Side-chain swaps in a nanobody designed against DnaJ

The target is the molecular chaperone DnaJ from Betaproteobacteria, possibly a single domain of it: MRKIVALTITLFLFAALHANSDELNSGKGVGFKTVDDALAFLKTKASVTFTVTKPDGWIIANDSAPFTIWSFTPEGHYAYPAVVKRELKQNEKGEVSIEMTALCQAQKEPCDRLIKEFQDMNNKARKNVQDNLNK

The starting binder is this nanobody, numbered sequentially along its chain: QVQLVESGGGLVQAGGSLRLSCVVSGSISFVSIMGWYRQAPGKQRELVAAILPNGSTFYVDSVKGRFTISKDNAKKTVYLQMNSLKPEDTADYFCNLLLDPPGSRNVWGQGTQVTVSS

Backbone model:
């Protein structure tokens, strides 16, 4: 029995608690061998639309079926080429989680940094802010 | 930098309706997903609804059929229409970007309080 499993499930709702960057950057969860292959496939998928962020130039593929966001690093990014796949899931209790996987073809340290930055950002979206000061 | 100002909250009886607004200023991120979140006392902030740049929407099960997220790109405003309100909907409501890549300079607004009395 896993009392830590309850805590693990909570953290898994917004990030893979027990996954390290190597597991998140396996490519198997993304489903493609290369970033270019992922992008090429998504361009053929009817449920996918693309946007480009400004000023940084990320390519964002928004999939409505299932609700999934693919974030492609722009040329010149420290972790280029890479894609981070984030799928929204809702469990039986109605709790929303983000299942994140990545495919990063840069060096290990830049890739680890990219994945950490996404994990941190996902956690901040969930974090409780108890502040009595108006900001 | 993106700034977010929520409004439209208040006290309402169960079964009532409210419409929340979120005005987005600064660099516009309508190429990103916008979301409404809520935070009840003693709980973590949770996603309630999201809207893709193409207009597709996502809702948590507890609000499906009662809440509608929408946006007006010209006004840089995201809305949450809340119908058939229940006491368990009582919370501070916040809008923000959802699933933006790192380097986005989004911050949380002050939120808008919704109190549903039984």
């Amino acid at each position: 029995m896993r009392k830590i499993v309850a805590l693990t499930i909570t953290l898994f709702l917004f990030a893979a608690l027990h996954a390290n960057s190597d597991e998140l950057n396996s490519g198997k969860g993304v489903g493609f061998k290369t970033v270019d292959d992922a992008l090429a496939f998504l361009k053929t998928k009817a449920s996918v639309t693309f946007t480009v962020t400004k000023p940084d130039g990320w390519i964002i593929a928004n999939d409505s079926a299932p609700f999934t966001i693919w974030s492609f690093t722009p040329e010149g990014h420290y972790a280029y080429p890479a894609v981070v796949k984030r799928e929204l899931k809702q469990n039986e209790k109605g709790e929303v989680s983000i299942e994140m996987t990545a495919l990063c073809q840069a060096q290990k340290e830049p890739c680890d940094r990219l994945i950490k930055e996404f994990q941190d950002m996902n956690n901040k979206a969930r974090k409780n802010v108890q502040d009595n000061l108006n900001k | 930098q993106v700034q977010l100002v929520e409004s439209g909250g208040g006290l309402v009886q169960a079964g009532g309706s409210l419409r929340l607004s979120c005005v987005v200023s600064g660099s516009i991120s309508f190429v990103s997903i916008m979301g409404w979140y809520r935070q009840a006392p003693g709980k973590q902030r949770e996603l309630v609804a999201a809207i893709l740049p193409n207009g597709s929407t996502f809702y948590v099960d507890s609000v499906k059929g009662r809440f509608t997220i929408s946006k007006d790109n010209a006004k840089k405003t995201v809305y949450l229409q809340m119908n058939s309100l229940k006491p368990e909907d009582t919370a501070d409501y916040f809008c923000n970007l959802l699933l933006d890549p790192p380097g986005s300079r989004n911050v949380w607004g002050q939120g808008t309080q919704v109190t549903v009395s039984s």

All structures and binding changes here are computed predictions, not experimental observations.

The first candidate carries D100S in the binder's CDR3 and ranks about level with the starting design, which remains the parent. Aspartate and serine both hydrogen-bond to target R86 through the backbone, so the negative charge appears dispensable.

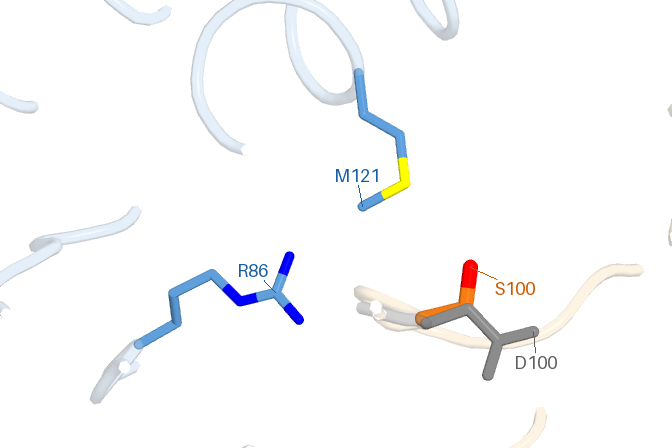
D100S is shown with the old side chain in gray, the new one in orange, and target R86 and M121 in blue. Dashes in these pictures mark polar contacts in a single prediction; the discussion ignores those that don't recur across predictions.

With S56T in CDR2, predicted affinity decreases. Binder S56 only grazes target S64, and the threonine variant cannot be placed reliably on the target. So faint a contact does not explain the loss.

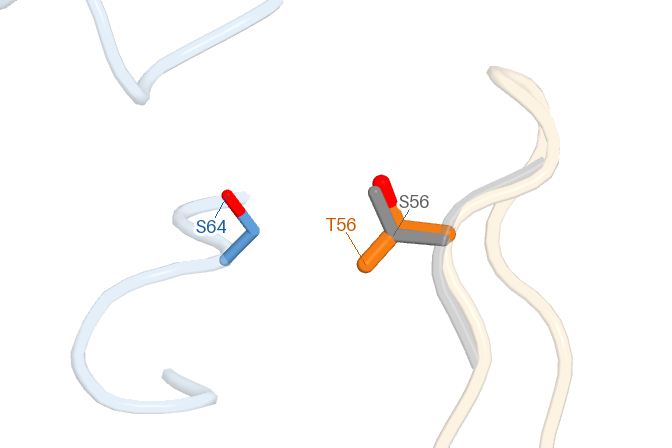
The S56T variant is laid onto the parent's pose beside target S64.

D100H ranks worse than the parent. Where aspartate makes a backbone hydrogen bond to target R86, histidine leaves the binding mode uncertain. Since serine is tolerated, the bulky ring is a likelier cause than the missing charge.

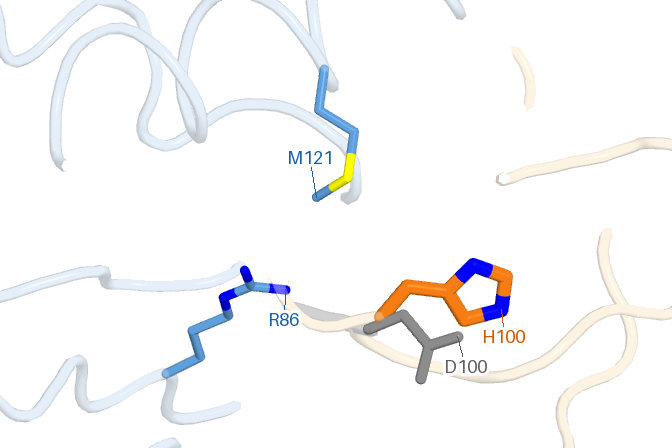
D100H is shown with target R86 and M121.

The CDR3 swap P102L is expected to hurt. Proline nestles against target W58, E117, F118 and M121, whereas the leucine candidate has no dependable pose. Both residues are nonpolar, so this largely hydrophobic patch may favor proline's compact ring or the loop shape it imposes.

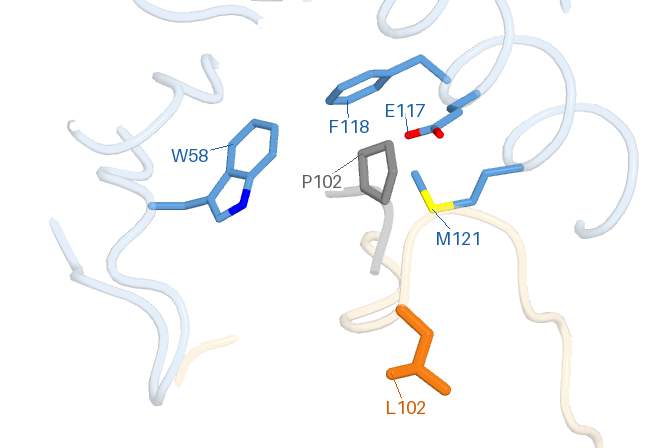
The P102L variant is laid onto the parent's pose among target W58, E117, F118 and M121.

V31G in CDR1 ranks better and becomes the parent. Valine rests against target T51, while glycine only brushes target T51 and N62. Removing a branched side chain may ease crowding or let the loop settle differently.

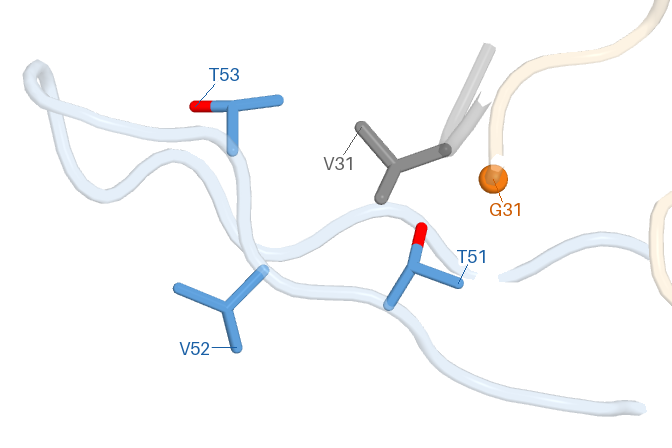
V31G appears beside target T51, V52 and T53.

Y59T in CDR2 decreases predicted affinity. Both residues make only glancing contact with target Q90, but neighboring binder V60 stops packing against that glutamine. The tyrosine ring may work indirectly, holding this stretch of the nanobody in place.

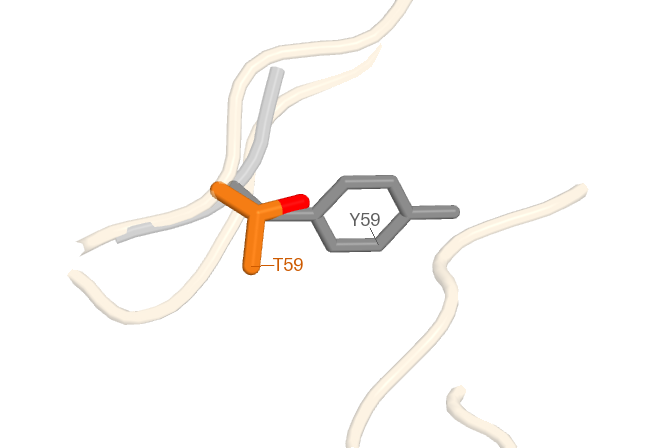
Y59T is shown with no target residue near enough to draw.

The candidate with G31R ranks worse. Glycine's light touch on target T51 and N62 gives way to an uncertain pose. A long, positively charged side chain may be hard to accommodate beside these strands.

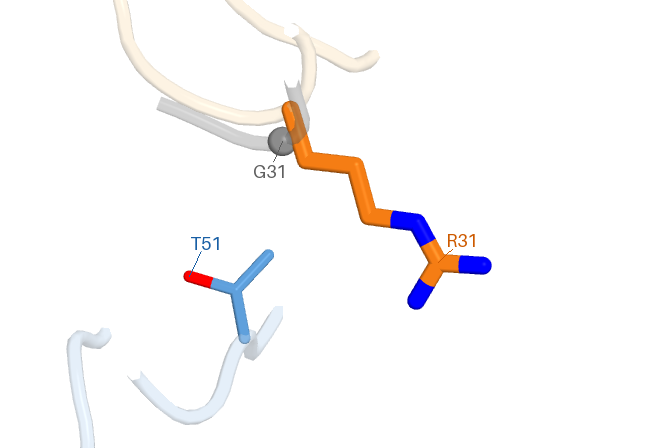
G31R is shown next to target T51.

For P53I in CDR2, predicted affinity decreases. Isoleucine keeps proline's contact with target N62, but the nanobody shifts, and binder L52, N54 and V60 lose their packing against target N62, T49 and Q90, respectively. A branched hydrophobic group seems to fit this polar surface only at a cost elsewhere.

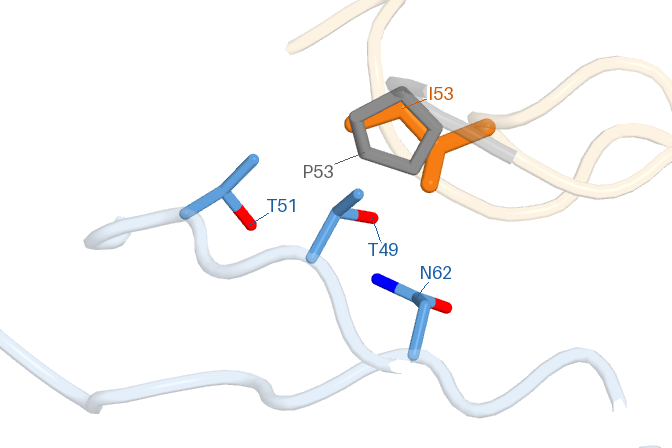
P53I appears with target T49, T51 and N62.

F58Y, also in CDR2, ranks far worse. Phenylalanine lies against target F67 and V96, and with tyrosine no reliable complex emerges. The only addition is a hydroxyl, which is probably costly to bury in this nonpolar patch without room or a hydrogen-bond partner.

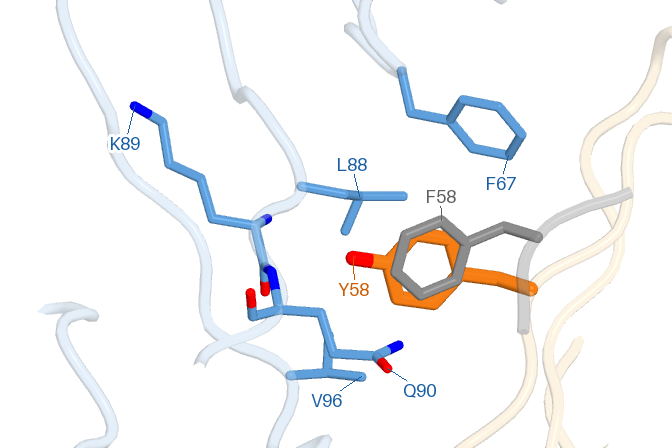
F58Y is shown among target F67, L88, K89, Q90 and V96.

The CDR2 swap L52S is expected to help, and it joins V31G in the parent. Leucine contacts target N62, S64 and F67. Serine keeps the F67 contact, and binder S56 now settles against target S64. A small polar residue may let the loop sit more comfortably where the target's aromatic ring meets polar neighbors.

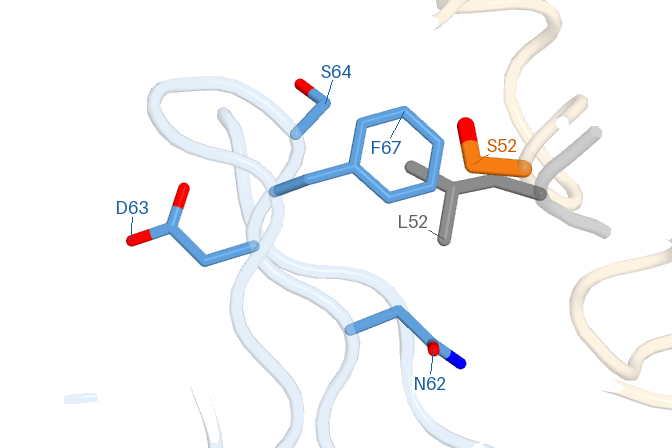
L52S is drawn with target N62, D63, S64 and F67.

With P53Q, predicted affinity increases, and the swap is carried forward. Proline's packing against target N62 is replaced by a hydrogen bond to target T51. Unlike isoleucine, glutamine offers a flexible side chain with an amide tip, which plausibly suits this polar surface, although the two swaps are made in different parents.

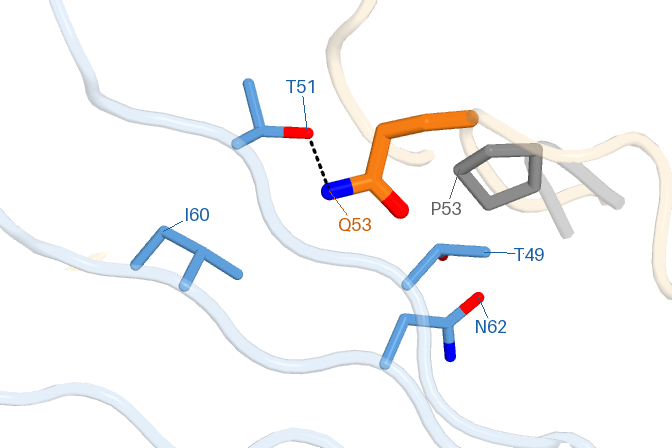
P53Q appears beside target T49, T51, I60 and N62.

L99G in CDR3 ranks better and becomes the parent. Glycine keeps the backbone hydrogen bond to target R86 but gives up leucine's packing against target I69, R86, L88 and I98. The nanobody shifts, so that its I33 reaches target N62 and its framework R45 hydrogen-bonds to the backbone of target K124 and A125. Meanwhile, binder S56 and P101 stop packing against target S64 and I60, respectively, and binder D100 loses its bond to target R86. Removing the side chain apparently permits a better overall seating that outweighs these losses.

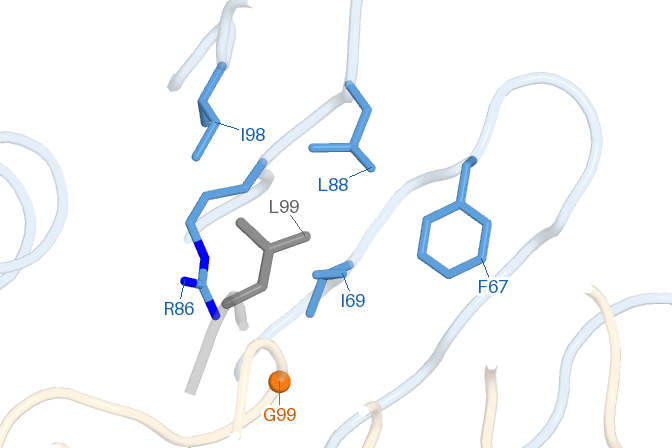
L99G is shown among target F67, I69, R86, L88 and I98.

At the same position, G99Y decreases predicted affinity sharply. In place of glycine's bond to target R86, tyrosine hydrogen-bonds to the backbone of target F67 and L88 and presses against target T68, I69, R86 and I98. The pose moves, bringing binder P102 against target W58. However, binder R45 loses its bond to target K124 and its packing against target R126, and binder Q53 loses its bond to target T51. As with leucine, bulk here seems to buy local contacts at the expense of the wider fit.

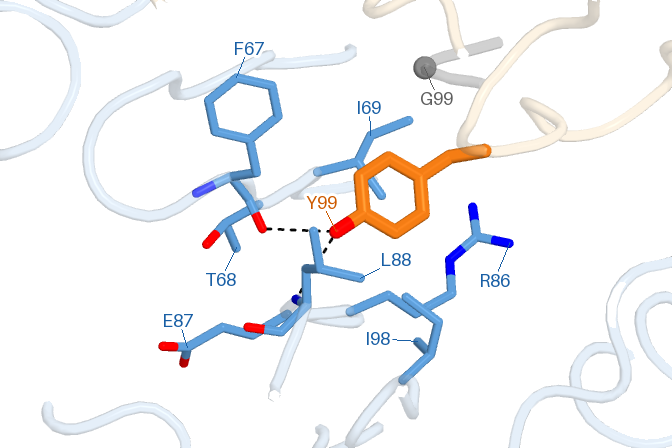
G99Y is shown with the old binder laid onto the new pose, near target F67, T68, I69, R86, L88 and I98.

S32N in CDR1 leaves predicted affinity about the same and is not kept. Serine has no consistent target contact, while asparagine skims target T51, T53 and I60. Binder D61 also gains a hydrogen bond to target Q90, but these additions bring no clear net benefit.

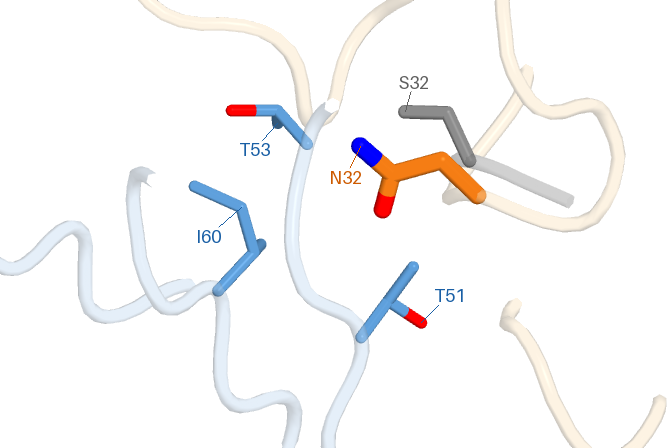
S32N is drawn beside target T51, T53 and I60.

The CDR1 candidate I28L ranks about even with the parent, which stays in place. Isoleucine scarcely reaches target K54, whereas leucine packs against it. Contact with a flexible lysine in a loop may simply be worth little.

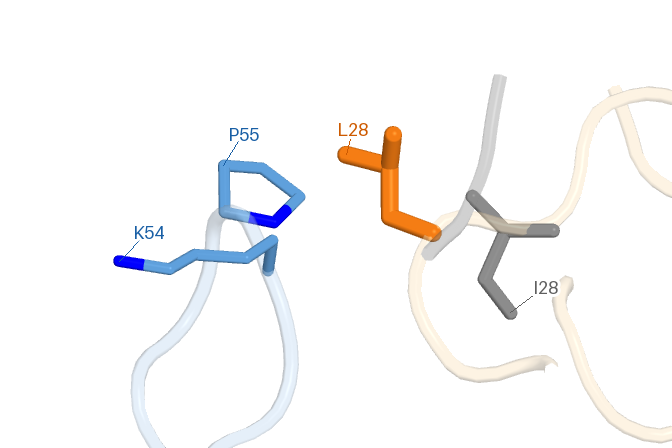
I28L appears with target K54 and P55.

Y59D is expected to hurt greatly. Aspartate, like tyrosine, only grazes target Q90, and the changes lie elsewhere. Binder R45 loses its bond to the backbone of target K124, while binder L47 and N106 stop packing against target V96 and M121, respectively. A restored bond from binder D100 to target R86 and a contact between binder P101 and target T53 do not compensate. Together with Y59T, this suggests that the tyrosine supports the binding surface in a way that short polar side chains cannot.

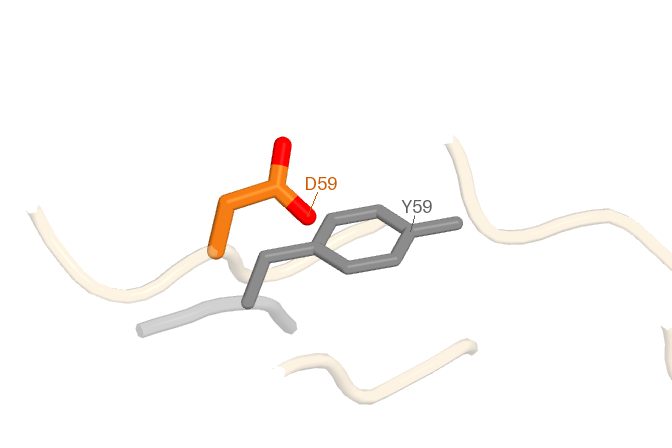
Y59D is shown with no target residue within drawing distance.

G31D is expected to make little difference, and the parent keeps its glycine. Aspartate packs against target T51, which glycine merely brushes, and binder D61 gains a hydrogen bond to target Q90. This position can therefore hold a side chain, and the trouble with valine and arginine may lie in branching, length or positive charge.

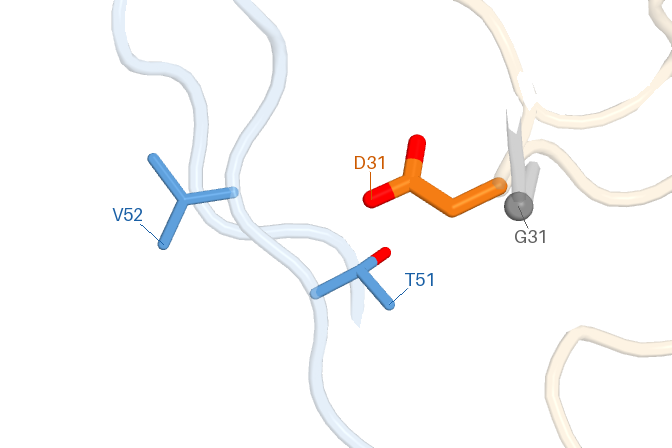
G31D is drawn next to target T51 and V52.

The best design overall combines V31G, L52S, P53Q and L99G. It ranks far better than the starting nanobody, and its interface is predicted with confidence.

Its sequence is: QVQLVESGGGLVQAGGSLRLSCVVSGSISFGSIMGWYRQAPGKQRELVAAISQNGSTFYVDSVKGRFTISKDNAKKTVYLQMNSLKPEDTADYFCNLLGDPPGSRNVWGQGTQVTVSS

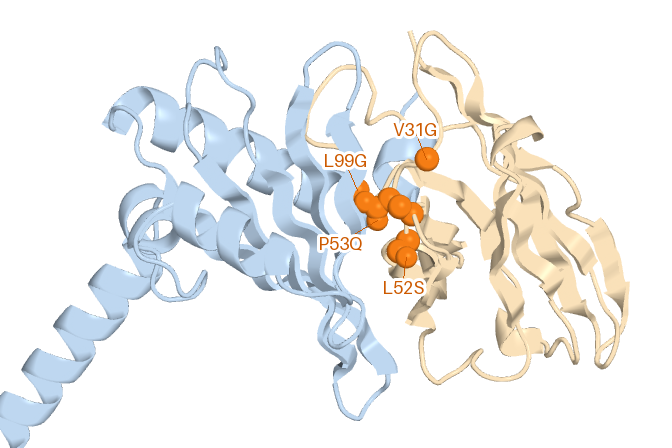
The whole final complex is shown with the target in pale blue, the binder in pale orange, and the side chains that differ from the start as orange spheres.

Against this target, the predictions favor nonpolar side chains over two largely hydrophobic areas. Binder I33, L47, A50, F58, V60 and L98 cover the strand surface formed by target F67, I69, L88 and V96, with phenylalanine strongly preferred to tyrosine at binder position 58. In CDR3, P101 meets target W58, and P102 lies against the target helix at E117, F118 and M121, where proline is preferred to leucine.

Polar contacts complete the modelled interface. Binder Q53 and N54 hydrogen-bond to target T51 and T49, binder L98 and G99 make backbone bonds to target R86, and binder R105 forms a salt bridge with target D56. From the framework, Q39 and R45 bond to the target backbone at K127, K124 and A125, and D61 holds target Q90. Most of these binder positions are never varied, so their importance is inferred from the structure alone.

The favored binder has glycine or aspartate at 31, a small serine at 52, a hydrogen-bonding glutamine at 53 and glycine at 99. It also keeps S56 and Y59, although neither makes much direct contact. The predictions argue against bulk at 99 and 100, arginine at 31, isoleucine at 53, an added hydroxyl at 58, and short polar replacements at 59. They reward side chains that appear to let the whole nanobody sit well, even when those side chains touch less of the target themselves.